# Side-chain choices in a minibinder against ribosomal protein L6

The target, 50S ribosomal protein L6: MVIGVTEGFTKKLQLVGVGYRAAVKGNVINLSLGFSHPVDHQLPAGITAECPTQTEIVLKGADKQVIGQVAADLRAYRRPEPYKGKGVRYADEVVRTKEAKKK

The starting binder, 93 residues long: PPESEAERREVRRIYAKYAPRMNRLLDRYNDALAEDSDEAEREARRAYGQIMRLLREAVRDTSAARILREVRDFRAQIRAALRAYLERRRAAQ

A model of the two together, with the target as the first chain:
């Protein structure tokens, strides 16, 4: 899509691991992050969210900085483990290979 | 529906009591599910059993409706993950 101004900006996140899921109700994102009390994250005005699956969050809005901040806040609830383990991560297509064996 | 103060306290108690061990088991389970080997499958099955046993213990330790609902959903996710793993293993044969 070339006419990006009218569509705004989009940012995707993925939840990785059993016990990690997200849902959207109106302007609130509900996160389950392992076996813990779920987190309700309030979206700021002008930002909408969708969960195409229970493990994906798509943020949309006209303000790139606000979308970036929301995405960073969501990821901060459970940053990916150092070796790409479970957590909330950006869905930018670059994913470290899972076969990497590190110490 | 709004939770009572007593229910919120009970939910916090259950998570505080069980989450450390549960999340350690989930880490083992998730690590095993990321590997395609007979050893990983055995570890996944073992972690699965330990998780299910611990969830049963948590359910017996409370009557909070919220915990009962969340454990039900959690069990379903854990079962689905093992099934998906086993299907991938068979497909790799």
């Amino acid at each position: 899509m070339v006419i990006g101004v009218t569509e705004g900006f989009t940012k995707k996140l993925q939840l990785v691991g059993v016990g990690y899921r997200a849902a959207v109700k109106g302007n609130v994102i509900n996160l389950s992050l392992g076996f813990s009390h779920p987190v309700d994250h309030q979206l700021p005005a002008g930002i909408t969210a969708e969960c195409p699956t229970q493990t994906e969050i798509v943020l949309k809005g006209a303000d790139k900085q606000v979308i970036g901040q929301v995405a960073a806040d969501l990821r901060a609830y459970r940053r990916p483990e150092p070796y790409k383990g479970k957590g909330v991560r950006y869905a930018d297509e670059v994913v470290r290979t899972k076969e990497a064996k590190k110490k | 529906p709004p939770e009572s103060e007593a229910e919120r306290r009970e939910v916090r108690r259950i998570y505080a009591k069980y989450a450390p061990r549960m999340n350690r088991l989930l880490d083992r389970y998730n690590d095993a599910l990321a590997e395609d080997s007979d050893e990983a499958e055995r570890e996944a099955r073992r972690a699965y059993g330990q998780i299910m046993r611990l969830l049963r213990e948590a359910v017996r330790d409370t009557s909070a409706a919220r915990i009962l609902r969340e454990v039900r959903d959690f069990r379903a996710q854990i079962r689905a993950a093992l099934r998906a793993y086993l299907e991938r293993r068979r497909a790799a044969q």

The site consists mostly of target loops, including Gly17 to Gly19, Gly34 to Pro38 and Tyr83 to Lys86. The binder lays its first helix across them, and side chains from all three of its helices gather around target Phe35. All structures and outcomes here are computed predictions, with no measurements behind them.

Each mutant is compared with the incumbent, the best design so far, which is initially the starting binder. Residues belong to the binder unless marked as the target's.

## 1. Arg45 to Gly

Arg45, in helix 2, makes no lasting contact with the target. Does changing it to Gly disrupt the binder's association with L6?

Prediction: No, modelled association is essentially unaffected. Gly45 also stays clear of the target, which probably explains why the side chain is dispensable. The substitution is not kept.

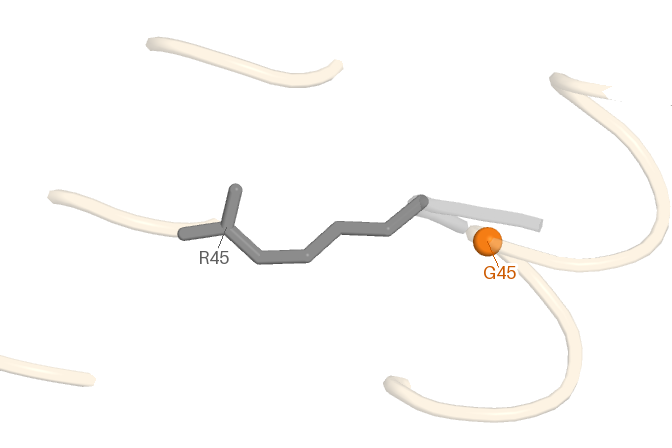
Arg45 to Gly, with the old side chain gray and the new residue orange; target residues, blue in close-ups, are too distant to appear. Dashes in these pictures mark polar contacts in a single prediction; the text follows the consensus of the predictions, so the two can differ.

## 2. Phe74 to Asp

Phe74, in helix 3, rests against target Gly19 and Phe35. In the computational model, does Asp here tighten or loosen the complex?

Prediction: It loosens the modelled complex greatly, and no reliable binding arrangement emerges. A likely reason is that burying a carboxylate beside an aromatic ring strips it of water without supplying a charged partner. The incumbent stays.

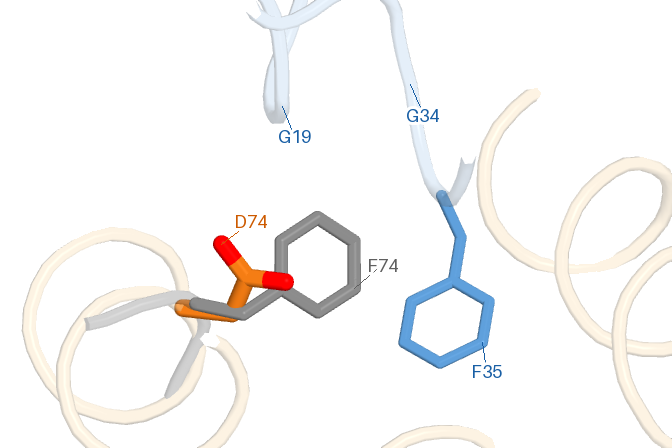
Phe74 to Asp, overlaid on the incumbent's pose, with target Gly19, Gly34 and Phe35.

## 3. Tyr15 to Met and Arg66 to Glu

Tyr15, in helix 1, lies along target Phe35, Ser36 and His37, while Arg66, in helix 3, grazes target Pro38. What happens to binding when the binder carries Met15 and Glu66?

Prediction: Binding is expected to deteriorate, and the mutant cannot be placed with confidence. Losing the broad tyrosine ring may matter, but its effect cannot be separated from the charge reversal at position 66. Neither substitution is kept.

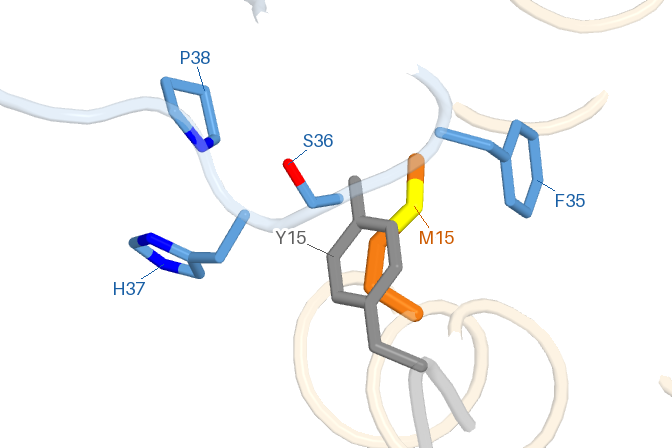
Tyr15 to Met, with target Phe35, Ser36, His37 and Pro38.

## 4. Val71 to Ala

Val71, in helix 3, only brushes target Phe35. Does trimming it to Ala disrupt association?

Prediction: No, computed association is about the same. Ala71 has no consistent target contact, and Leu26 loses its contact with target Gly34, suggesting that both touches contribute little. The incumbent keeps Val71.

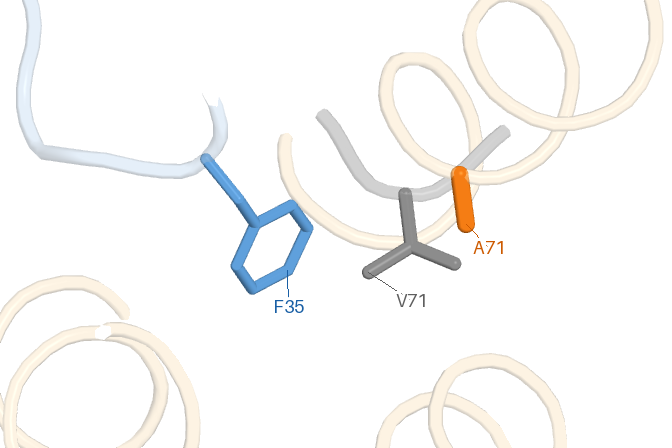
Val71 to Ala, beside target Phe35.

## 5. Ala19 to Ile and Asp73 to Gly

Ala19, in helix 1, sits against target Phe35, whereas Asp73, in helix 3, has no regular partner on the target. Do Ile19 and Gly73 tighten or loosen the modelled complex?

Prediction: They loosen it severely, leaving no dependable pose in the model. Branched Ile may crowd the target loop, and flexible Gly may weaken helix 3. Either could be responsible, and both are set aside.

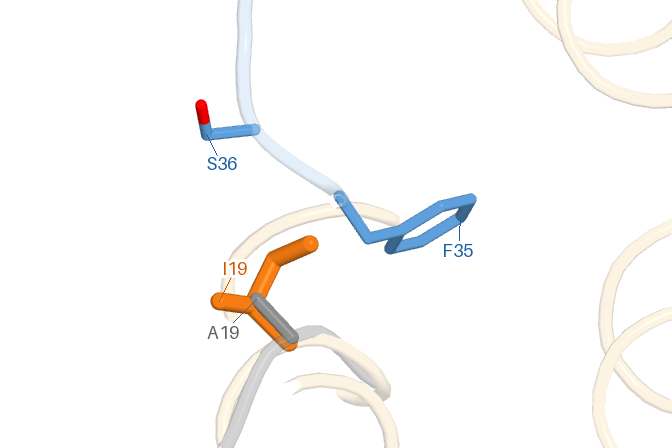
Ala19 to Ile, overlaid on the incumbent's pose, with target Phe35 and Ser36.

## 6. Phe74 to His

The incumbent's Phe74 ring contacts target Gly19 and Phe35. What happens to binding when His takes its place?

Prediction: Computed binding deteriorates, and the binder's placement becomes uncertain. His is aromatic but polar, and it costs less than Asp does, which suggests that the penalty here grows with polarity. Phe74 stays in the incumbent.

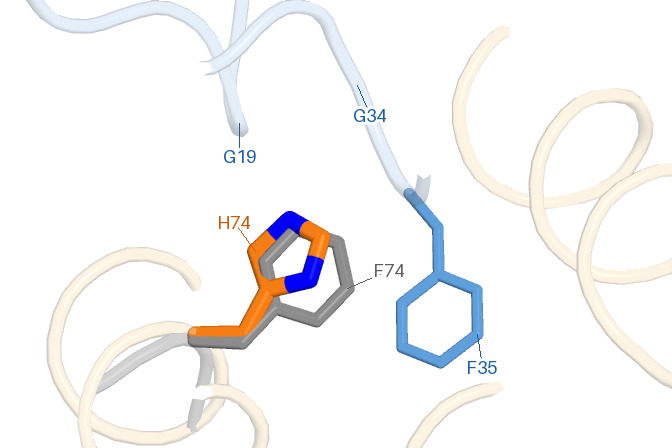
Phe74 to His, overlaid on the incumbent's pose, with target Gly19, Gly34 and Phe35.

## 7. Ala19 to Leu

Ala19 meets target Phe35 with only a methyl group for a side chain. Does Leu at this position disrupt association?

Prediction: Yes, predicted association is badly disrupted, with no trustworthy pose. This substitution stands alone, so position 19 is responsible. As with Ile19, the likely problem is too much bulk where helix 1 approaches the target. The mutant is dropped.

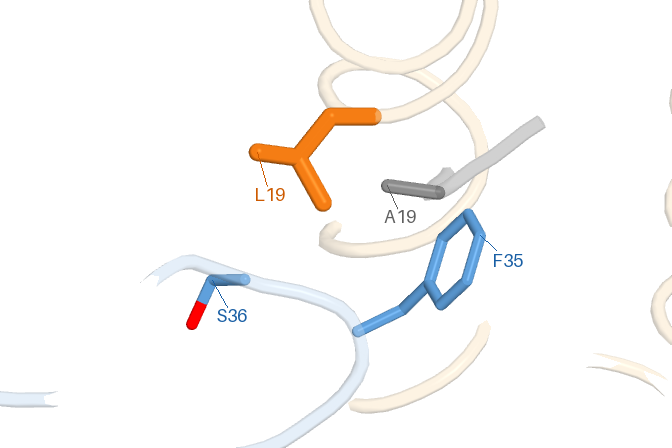
Ala19 to Leu, with target Phe35 and Ser36.

## 8. Val11 to Tyr and Glu70 to Met

Val11, in helix 1, just reaches target His37, and Glu70, in helix 3, skims target Pro38. In the model, do Tyr11 and Met70 tighten or loosen the complex?

Prediction: Neither; the modelled complex is about as stable as before. Tyr11 settles against target His37, while Met70 makes no persistent contact. The effects may be small or may cancel, and neither substitution is carried forward.

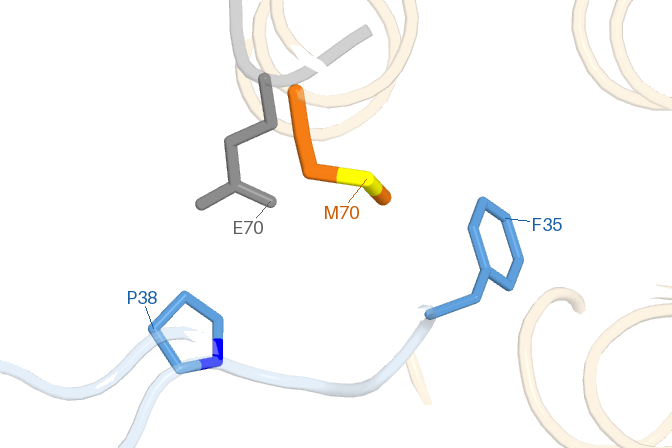
Glu70 to Met, with target Phe35 and Pro38.

## 9. Phe74 to Ile

Phe74 presents a flat, nonpolar ring to target Gly19 and Phe35. What happens to binding when the binder carries Ile instead?

Prediction: Binding is expected to improve, and this mutant becomes the incumbent. Ile74 retains contact with target Phe35. Glu70 now also meets that ring and Ile78 meets target Val18, while Leu26 no longer presses on target Gly34, nor Leu55 on target Phe35. Taken with Asp and His, this suggests that the position needs a nonpolar side chain, and that the smaller Ile lets helix 3 seat better.

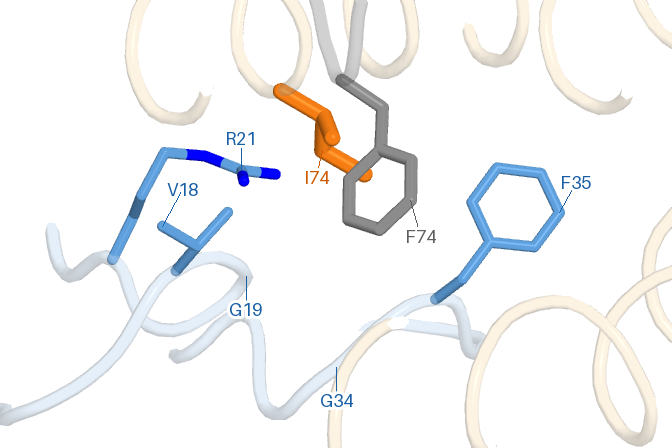
Phe74 to Ile, with target Val18, Gly19, Arg21, Gly34 and Phe35.

## 10. Gln77 to Trp

In the new incumbent, Gln77 of helix 3 lies against target Val18 and Arg21. It hydrogen-bonds to that arginine and to the backbone of target Gly19 and Tyr20. Does Trp here disrupt association?

Prediction: Yes, modelled association is weakened. Trp77 leans on target Gly19 and Arg21, and Tyr15 gains contact with target Pro38, but the glutamine's hydrogen bonds disappear. A large ring apparently cannot replace an amide that both donates and accepts them. Gln77 is retained.

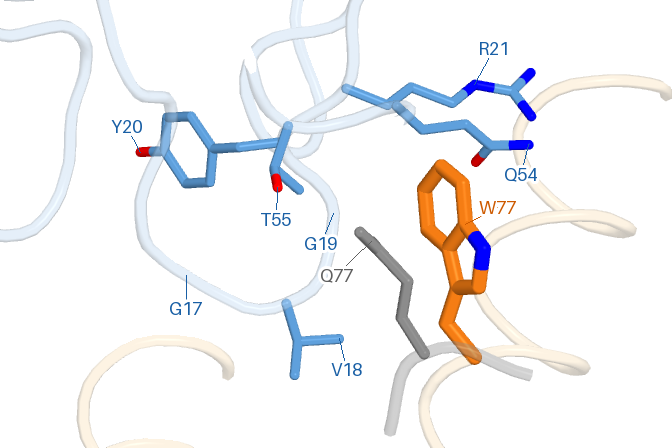
Gln77 to Trp, with target Gly17 through Arg21, Gln54 and Thr55.

## 11. Asp73 to Met

Asp73 now rests against target Arg21. In the model, does changing it to Met tighten or loosen the complex?

Prediction: Neither; computed stability is essentially unchanged. Met73 lies against the same arginine, so this contact seems not to require a negative charge. The incumbent stands.

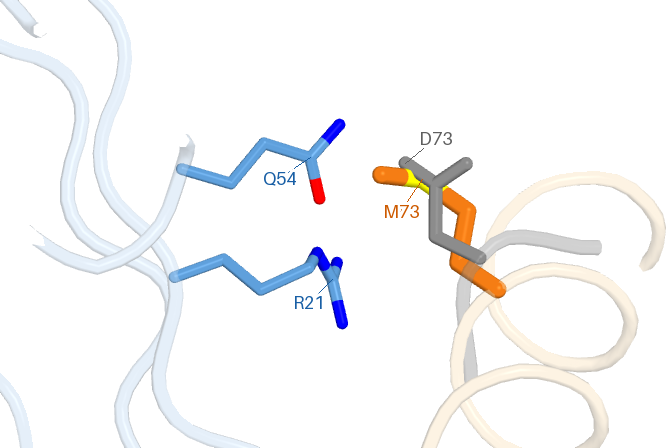
Asp73 to Met, with target Arg21 and Gln54.

## 12. Val11 to Leu and Leu26 to Met

In helix 1, Val11 lightly touches target His37, and Leu26 makes glancing contact with target Val18 and Phe35. What happens to binding with Leu11 and Met26?

Prediction: Computed binding deteriorates sharply, and no credible pose emerges. Such light contacts do not explain so large a loss, and neither substitution is tested alone. Both are discarded.

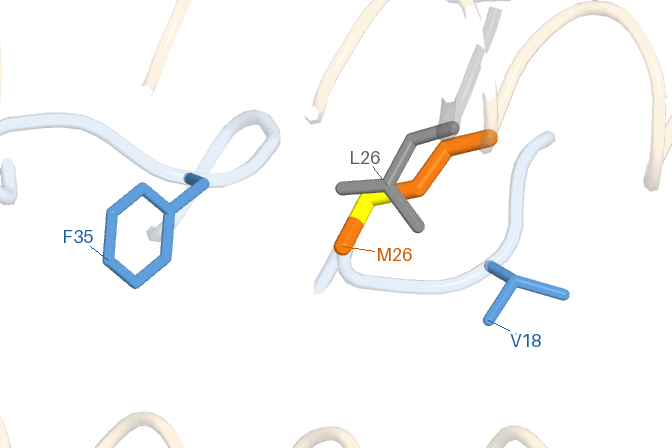
Leu26 to Met, with target Val18 and Phe35.

## 13. Asp31 to Glu

Asp31, in helix 1, has no sustained contact with the target. Does lengthening it to Glu disrupt association?

Prediction: Yes, predicted association is severely disrupted, and the binder has no well-defined placement. Glu keeps the charge and adds only a methylene group, and the contacts offer no explanation for the loss. Asp31 stays.

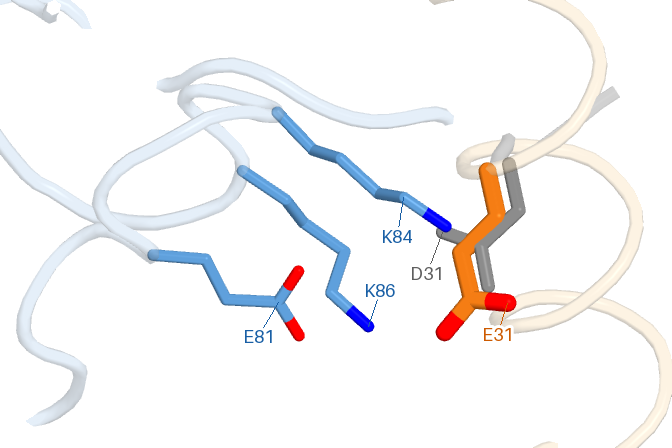
Asp31 to Glu, with target Glu81, Lys84 and Lys86.

## 14. Ala58 to Ile and Asp73 to Met

Ala58, in helix 2, makes no stable target contact, while Asp73 touches target Arg21. Do Ile58 and Met73 tighten or loosen the modelled complex?

Prediction: They tighten it in the model, and both enter the incumbent. Ile58 reaches target Phe35, and Met73 lies along target Arg21. Elsewhere, Leu26 settles onto target Val18, Asn30 meets target Gly85, and Asp31 hydrogen-bonds to that glycine's backbone. Because Met73 alone makes little difference, Ile58 probably drives the gain by filling space beside the target's ring, although the two could cooperate.

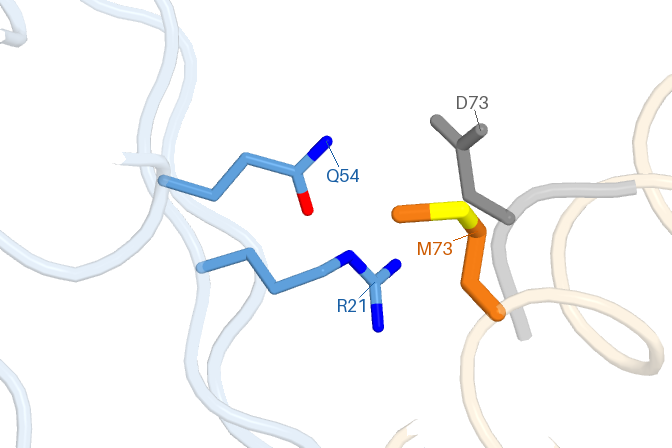
Asp73 to Met in the double mutant, with target Arg21 and Gln54.

## 15. Ala19 to Ser and Ile78 to Ala

Ala19 abuts target Phe35, and Ile78, in helix 3, sits against target Val18. What happens to binding when the binder carries Ser19 and Ala78?

Prediction: Binding is expected to improve, and this mutant becomes the incumbent. Ser19 hydrogen-bonds to the backbone of target Phe35, and Asn23 gains a hydrogen bond to target Ser36. Ala78 only grazes target Val18, and the binder's Glu35 loses its salt bridge with target Lys98. Ser plausibly adds a polar contact while fitting where Ile and Leu seem too large, but neither substitution can be credited alone.

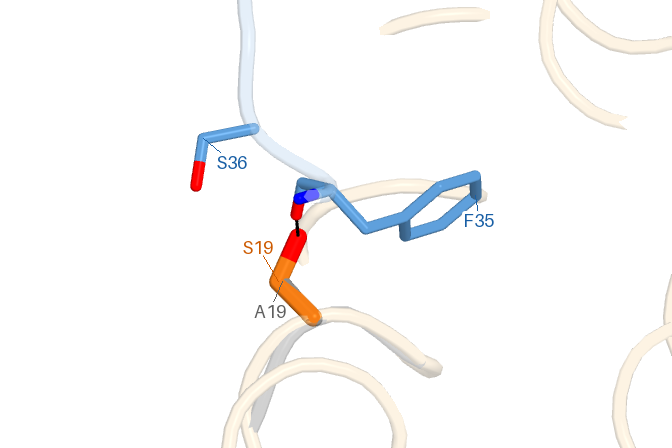
Ala19 to Ser, with the previous binder overlaid on the new pose, beside target Phe35 and Ser36.

## 16. Asn23 to Leu and Leu26 to Val

Asn23, in helix 1, touches target Phe35 and hydrogen-bonds to its backbone and to target Ser36. Leu26 contacts target Val18 and Gly34. Do Leu23 and Val26 disrupt association?

Prediction: Yes, modelled association is greatly weakened. Leu23 touches target Gly34 without the hydrogen bonds, and Val26 reaches only target Val18. Tyr18 and Ile67 gain contact with target Phe35, but Asn30 loses its packing against target Val18, as does Gln77 against target Arg21. The missing amide is a plausible cause, though shortening residue 26 may also matter. Neither substitution is kept.

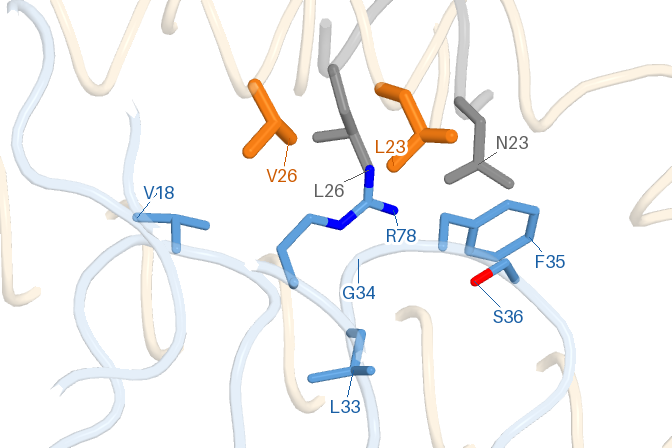
Asn23 to Leu and Leu26 to Val, with target Val18, Leu33 through Ser36, and Arg78.

## The best design

Mutant 15 ranks highest, with a confidently modelled interface and far better predicted binding than the start. It carries Ala19 to Ser, Ala58 to Ile, Asp73 to Met, Phe74 to Ile and Ile78 to Ala.

Its sequence: PPESEAERREVRRIYAKYSPRMNRLLDRYNDALAEDSDEAEREARRAYGQIMRLLREIVRDTSAARILREVRMIRAQARAALRAYLERRRAAQ

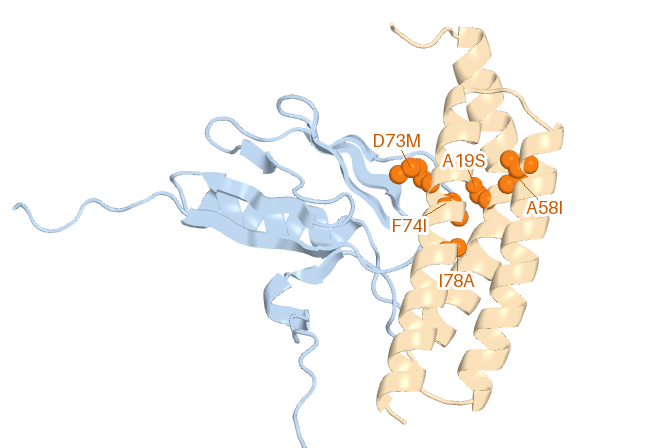
The whole final complex, with the target pale blue, the binder pale orange and side chains that differ from the start as orange spheres.

## What this target wants from a binder

The predictions favor a largely nonpolar enclosure for target Phe35, built from Ile14, Tyr15, Met22, Ile58 and Ile74. Size appears to matter locally: the better designs have more bulk than Ala at position 58, less than Phe at 74, and a small residue, Ser or Ala, at 19.

Around this core, they favor polar side chains that hydrogen-bond to the target's backbone: Ser19 and Asn23 to target Phe35, Asn30 to target Val18, and Gln77 to target Gly19 and Tyr20. Leu26 and Tyr29 cover target Val18, while acidic Asp27 and Glu70 pair with target Lys86 and Arg21, respectively. Several of these roles rest on modelled contacts alone.

The predictions disfavor Asp or His at position 74, bulk at 19, Trp in place of Gln77 and, for unclear reasons, Glu at 31. They also suggest caution in replacing Tyr15, Asn23 or Leu26, although that evidence comes only from paired substitutions.